# Side-chain changes in a minibinder against a lipocalin-like protein

The surface covered by the binder consisted of exposed β-strands carrying charged side chains, bordered by loops rich in proline and glycine. It belonged to a lipocalin-like domain-containing protein from Pseudomonadota, and the 93-residue minibinder met it mainly with its second and third helices.

Target sequence: MKHLTGVMLAMLAGAAAPATAAADGFPLQGTWTLVAADKILPGGERARDYGEAPKGRLIVDGDGRYSLQILKSERLRFATGSKADGSVDEFQSAVMGSSTHYGTIEIDRGNDLLVFSIEGSSFPNWEGTVQKREYEIDGARLSYRVPPRADGSIPISVWRRVD

Starting binder: GVDEAIKQALLAKKKTGDPAPDVYATHARYLKLPLEDGNYDKKNVVAVYNVLVKSALAWLAKNGKKVPEFAEAFKAYKAEYDPKVAKIEKELQ

In silico complex, binder last:
């Protein structure tokens, strides 16, 4: 079977990738829409982390390459209309209200971890780092815990697969 | 060690119904993994450890008699990790 639809030498130039890659390929492959971007506080309470109605997209290919973004619903628009010319609050709102990064995800099934190798990130301190995120997946729903922040809060992201 | 502290924190959550020990277990698990891999943000490790110690000790001051195994395990964990985190903190100087 592996060589049947796989690339034979003669087929290297012409064949579309086998359609079965999505079904038999990387388990997280697909497009995901953000359901929740919350945090667990040190006392155990759950709170919103990206406002009332955050937006987000996670795209993962068959090799585990991913692109992720989360946007807080309540971000300040810049009064000047110029990205280079904002108040401290406007810059802080734009920075604190967004998270985007890309790289590669691997699954460590033995430890129930997603291993994010972060290549590029809106928060520069994450570039070139590896984050191990405890996760649960249930059908078309994925949730994971992000490493704790300096204040001890634990970010949680919940994603729904887009058909 | 750290594994016993994590185990006893999760048992403390179950015994008391309080979600706070679940956070302590997550913090301890986080601190274990980066230190083993050697690829970590030193400032964040120090900050998270300080929050873990402060919050767990405060919780144990109120609840430790109910969960003596967690109190004992956390004491041992702290004794093990204090010098590790102090070394990292000194490297940041």

All structures were computed, and each mutation's effect was inferred from the predicted interface rather than measured. Mutations always refer to the binder.

## 1. A20Q+T26M+A47Y

The combination A20Q+T26M+A47Y ranked far lower than the starting design. Originally, A20 and T26 in helix 2 touched target G43 and I154, T26 hydrogen-bonded to target R145, and A47 in helix 3 rested against target A150. The variant could not be placed reliably. Larger side chains may have crowded the loops, but no single cause could be identified.

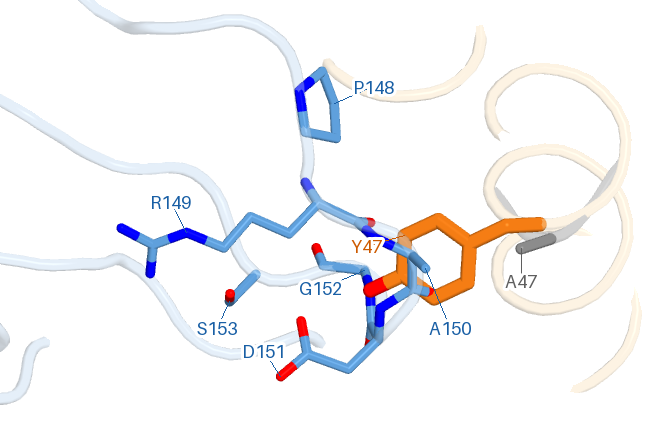
A47Y is overlaid on the earlier design's pose near target P148, A150 and G152, with the old side chain gray, the new one orange and target residues blue. Here and below, any dashes link polar atoms that lie close in one sampled model; the text follows the consensus of the predictions, so the two can differ.

## 2. H27N

H27N was expected to reduce affinity. The histidine, in helix 2, had lain against target P148, G152 and I154 and hydrogen-bonded to the G152 backbone. Asparagine kept only the P148 contact, suggesting that the ring provided both the reach and the surface this site needed.

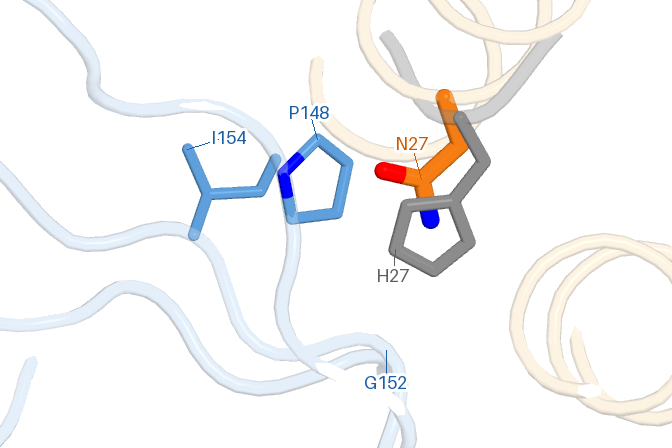
H27N is shown with target P148, G152 and I154.

## 3. A20Q+V23I+R29H

A large predicted loss followed A20Q+V23I+R29H, all in helix 2. Q20 added a hydrogen bond to the target P42 backbone, but I23 exchanged valine's contacts with target P42 and I154 for I40 and G44. H29 hydrogen-bonded to target E134 where arginine had formed a salt bridge. The new bonds apparently did not compensate for the altered packing and charge pairing.

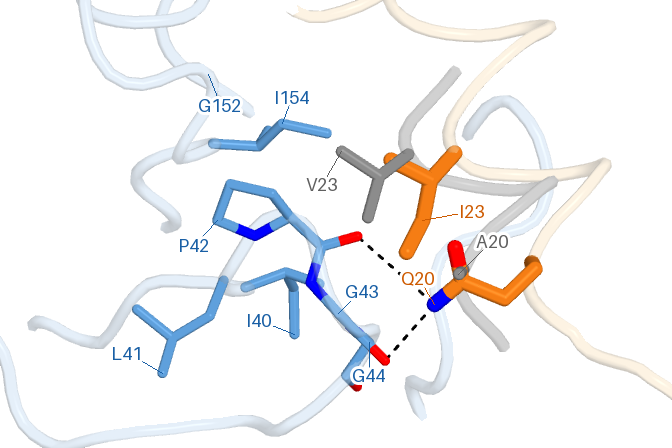
V23I and A20Q are shown with target I40, P42, G43, G44 and I154.

## 4. V23L+R29I+L33H+D37N

With V23L+R29I+L33H+D37N, the design ranked much lower. L23 extended its packing to target I40, and H33 touched target L113 and hydrogen-bonded to K132. However, neutral residues at 29 and 37 removed helix 2's salt bridges to target E134 and K132, a plausible though unisolated cause.

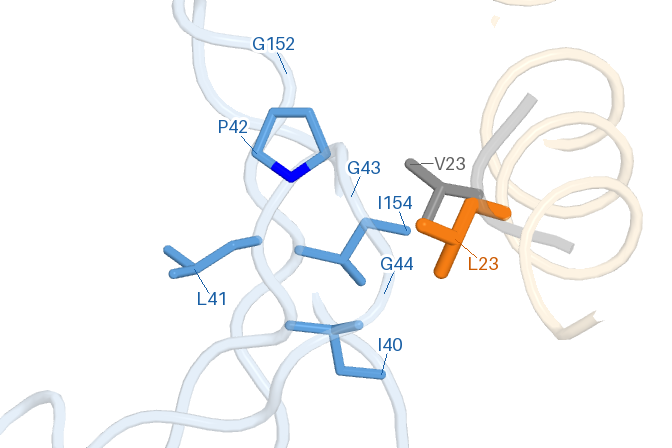
V23L is shown with target I40, P42 and I154.

## 5. A20P+V23T+T26L+V51Q

A20P+V23T+T26L+V51Q was expected to reduce affinity sharply, and no dependable complex emerged. Binder V23 and V51 had both touched target P42, so their replacements brought polar groups to a nonpolar contact. Leucine could not reproduce T26's hydrogen bond to target R145, and proline may have disturbed helix 2.

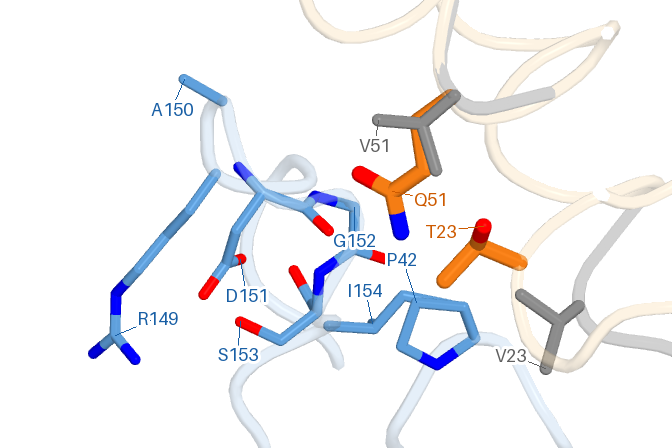
V23T and V51Q are overlaid on the earlier design's pose near target P42, D151, G152 and I154.

## 6. D22W

D22W left the ranking essentially unchanged and was not retained. In helix 2, the aspartate's salt bridge to target R145 gave way to tryptophan packing against target I40, R145 and I154, while binder T26 lost its hydrogen bond to R145. Added nonpolar contact seemed to offset the lost polar interactions.

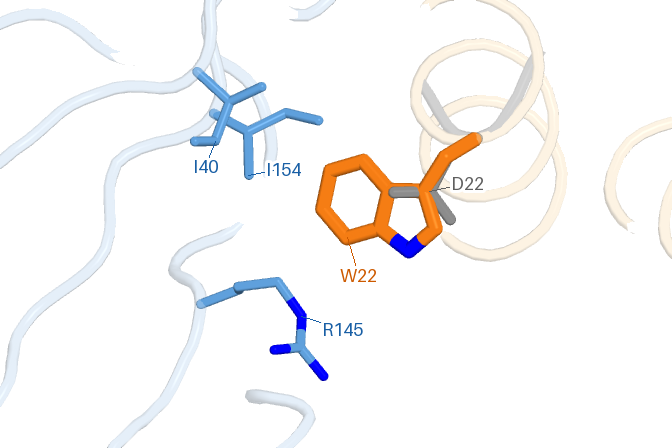
D22W is shown with target I40, R145 and I154.

## 7. V23S+L33M+N39I+A47I

For V23S+L33M+N39I+A47I, the predicted loss was large. Previously, V23 had met target P42 and I154, L33 had met K132 and A47 had met A150, while the binder's loop residue N39 only grazed target G128–V130. Serine offered less nonpolar surface than valine, but the variant's position was too uncertain to test that explanation.

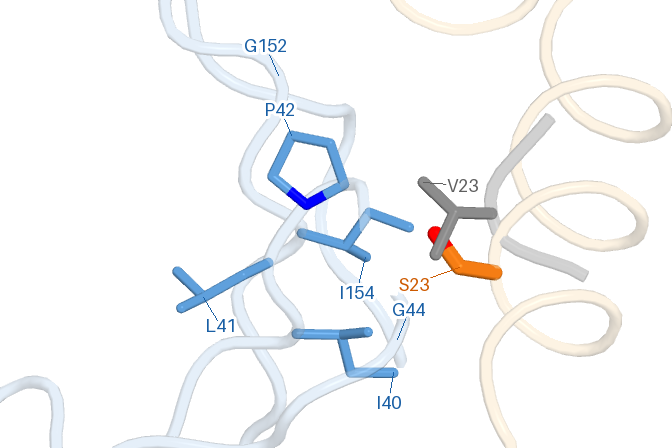
V23S is shown with target I40, P42 and I154.

## 8. T26Y

T26Y ranked higher and replaced the starting sequence as the best design so far. Threonine had touched target I154 and hydrogen-bonded to R145. Tyrosine lay against target E134, R145, P148 and I154 and hydrogen-bonded to the backbone of R145 and V146.

A broad ring ending in a hydroxyl appeared well suited to covering side chains while reaching the strand backbone. The predicted gain came although binder D22 lost its salt bridge and binder R29 now lay close to the like-charged target R145.

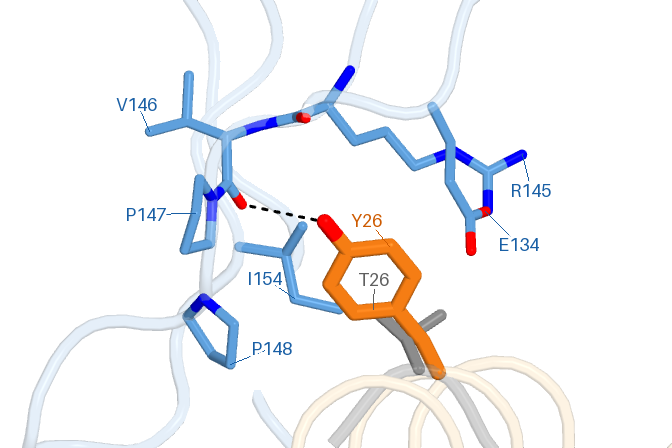
T26Y is shown with target E134, R145, V146, P148 and I154.

## 9. L10R+L11R+L33M+P34Q

L10R+L11R+L33M+P34Q was expected to enhance affinity and was carried forward. None of these positions had held a steady target contact in the preceding design, and afterward only M33 brushed target L113 and K132. Elsewhere, binder D22 regained its salt bridge, and R29 moved clear of target R145 and hydrogen-bonded to the target N111 backbone. Removing proline from helix 2 may have adjusted its geometry, but the contacts did not establish which mutation mattered.

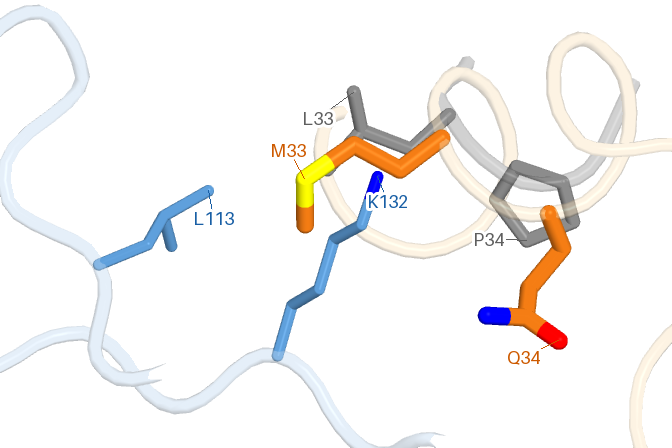
L33M and P34Q are shown with target L113 and K132.

## 10. A20L+D22E+Y24F+R29K

A20L+D22E+Y24F+R29K ranked far below the best design so far. L20 still touched target G43, but E22 lost the salt bridge to target R145, and F24 lost tyrosine's faint contact with target P42. K29 stayed paired with target E134, without arginine's packing there or its hydrogen bond to N111. Conserving charge did not conserve these interactions.

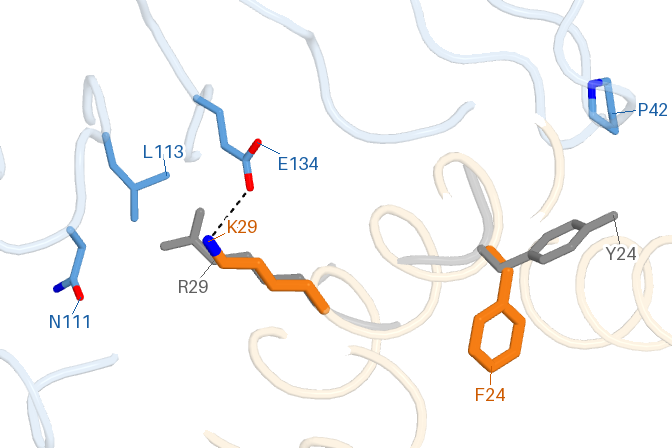
R29K and Y24F are shown with target P42, N111 and E134.

## 11. P19K+Y24F+R29K+A47L

P19K+Y24F+R29K+A47L produced a large predicted loss. K19 and L47 maintained contact with target G44 and A150, respectively, while F24 and K29 behaved as in step 10. Binder D22 lost its salt bridge, Y26 its bond to the target R145 backbone, and V51 its contact with target P42. The disturbance thus spread beyond the mutated sites.

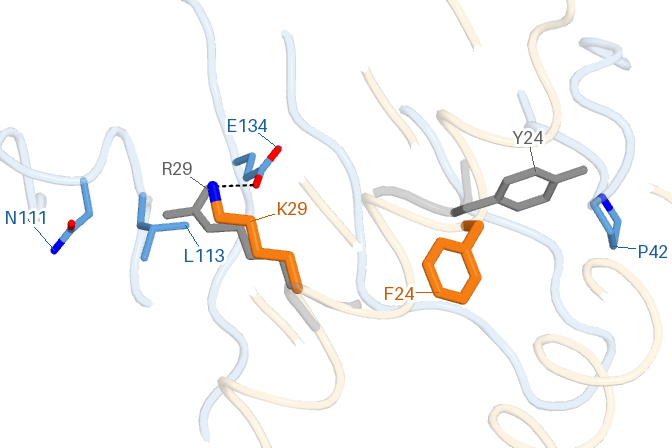
R29K and Y24F are shown beside target P42, N111, L113 and E134.

## 12. D18P+P19E+A20R+N44D

Affinity was expected to fall steeply with D18P+P19E+A20R+N44D. Binder residues 18–20, at the start of helix 2, largely lost contact with target G43 and G44. In helix 3, N44 had hydrogen-bonded to the backbone of target P148 and A150, whereas D44 scarcely reached A150. Aspartate lacks the amide that can donate to backbone carbonyls, which may have contributed.

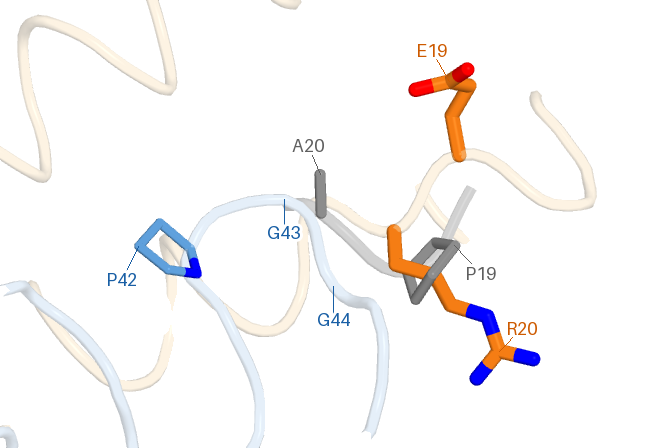
A20R and P19E are shown with target P42, G43 and G44.

## 13. R29Q

R29Q ranked lower. Arginine had packed and formed a salt bridge with target E134 while hydrogen-bonding to the N111 backbone. The shorter, neutral glutamine made no lasting target contact, and binder D22's salt bridge also disappeared. This single mutation supported a role for a long, positive side chain here.

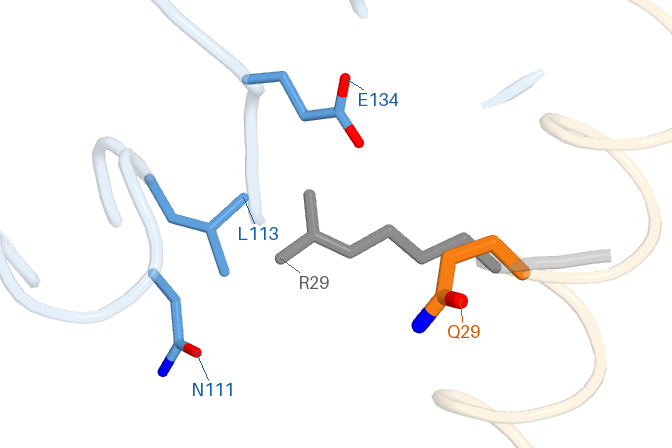
R29Q is shown with target N111, L113 and E134.

## 14. Y30Q+K43A+P83K

A predicted gain made Y30Q+K43A+P83K the best design so far. Q30, in helix 2, preserved tyrosine's packing against target P147 and P148 and added a hydrogen bond to the K132 backbone. Binder positions 43 and 83, in helices 3 and 4, had no steady target contact before or after.

Binder D37 now touched target V130, and N39 met T129 and formed a backbone-to-backbone hydrogen bond with V130. These additions apparently outweighed the loss of D22's salt bridge, N44's bond to target A150 and V51's contact with target P42.

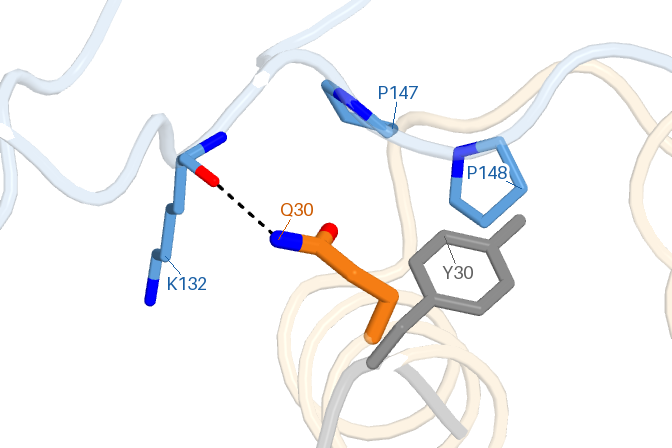
Y30Q is shown with target K132, P147 and P148.

## 15. P19V+V23E+R29K+Y40F

P19V+V23E+R29K+Y40F was expected to reduce affinity. E23 added hydrogen bonds to the backbone of target G43 and G44, but V19 sat more loosely there than proline had. K29 kept only the salt bridge to target E134, and F40, like tyrosine, just grazed target T129. Binder Y26 also lost its bond to the target R145 backbone, so the new bonds came with possible costs elsewhere.

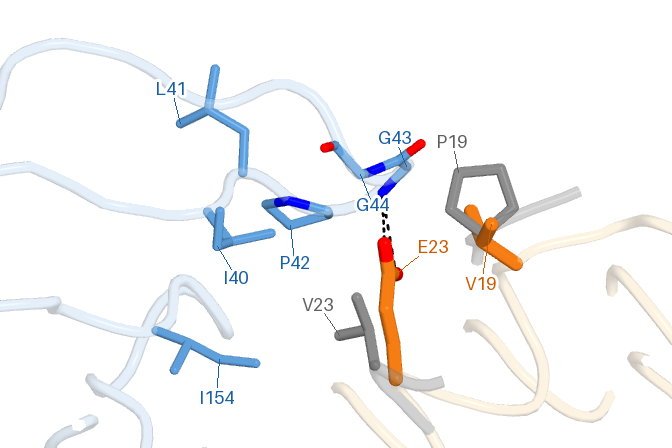
V23E and P19V are shown with target P42, G43 and G44.

## 16. Q30Y

The reversion Q30Y ranked lower. Tyrosine still lay against target P147 and P148, but the hydrogen bond to the K132 backbone vanished, as did the contacts of binder D37 and N39 with target T129 and V130. Restored contacts at binder N44 and V51 did not compensate. This isolated glutamine as a contributor to step 14, perhaps because its slimmer side chain let the neighboring loop approach the target.

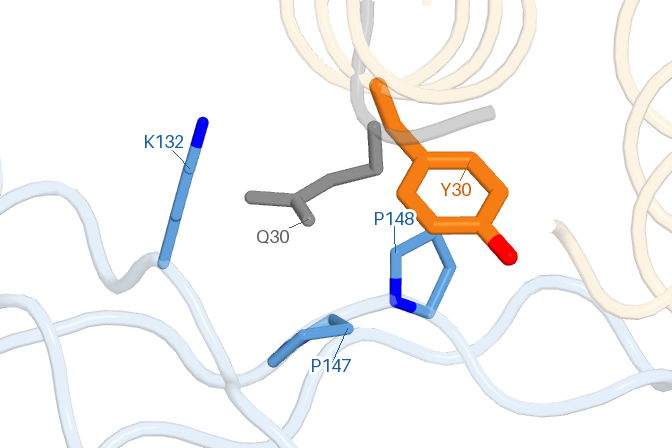
Q30Y is shown with target K132, P147 and P148.

## 17. A20E

A20E brought no appreciable predicted change and was not kept. Glutamate touched target G43 as alanine had, while binder V51 lost contact with target G152. The position appeared to tolerate a longer, charged side chain without benefiting from it.

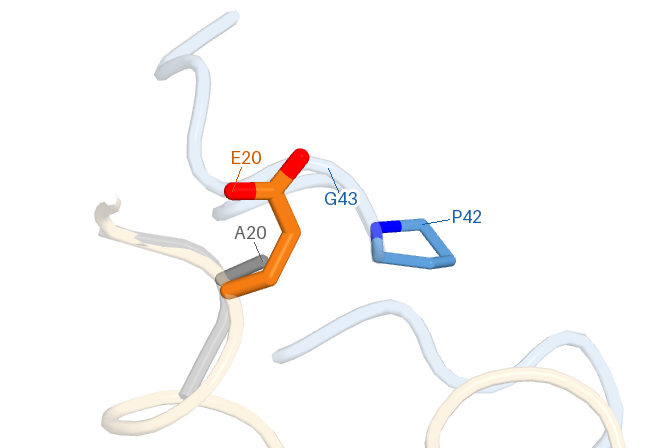
A20E is shown with target P42 and G43.

## The resulting design and the target's preferences

The best design overall came from step 14 and carried L10R+L11R+T26Y+Y30Q+L33M+P34Q+K43A+P83K. It ranked far higher than the start, with a confidently predicted interface.

Final binder: GVDEAIKQARRAKKKTGDPAPDVYAYHARQLKMQLEDGNYDKANVVAVYNVLVKSALAWLAKNGKKVPEFAEAFKAYKAEYDKKVAKIEKELQ

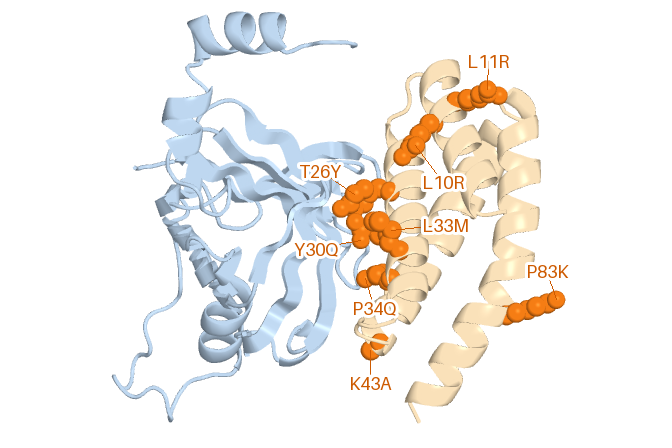
The whole final complex is shown with the target pale blue, the binder pale orange and side chains that differ from the start as orange spheres.

The predictions favored a helix 2 that combined packing with hydrogen bonds to the target backbone. Single mutations supported tyrosine at 26 reaching target R145 and V146, histidine at 27 against G152 and I154, arginine at 29 opposite E134, and glutamine at 30 reaching K132. Around this core, binder M33 covered target L113 and K132, while D37, N39 and D41 met target V130, T129 and N125. Binder N44 supplied an amide to the target P148 backbone.

Compact nonpolar residues, binder P19, V23, A47, V48 and V51, lined the target's loops. Position 20 tolerated glutamate, and the salt bridge from position 22 was dispensable. Every variant altering 19, 23, 44, 47 or 51, or placing lysine at 29, ranked lower, although always with other mutations present. The predictions argued most directly against shortening H27 to asparagine, replacing R29 with neutral glutamine, or restoring the bulky tyrosine at 30.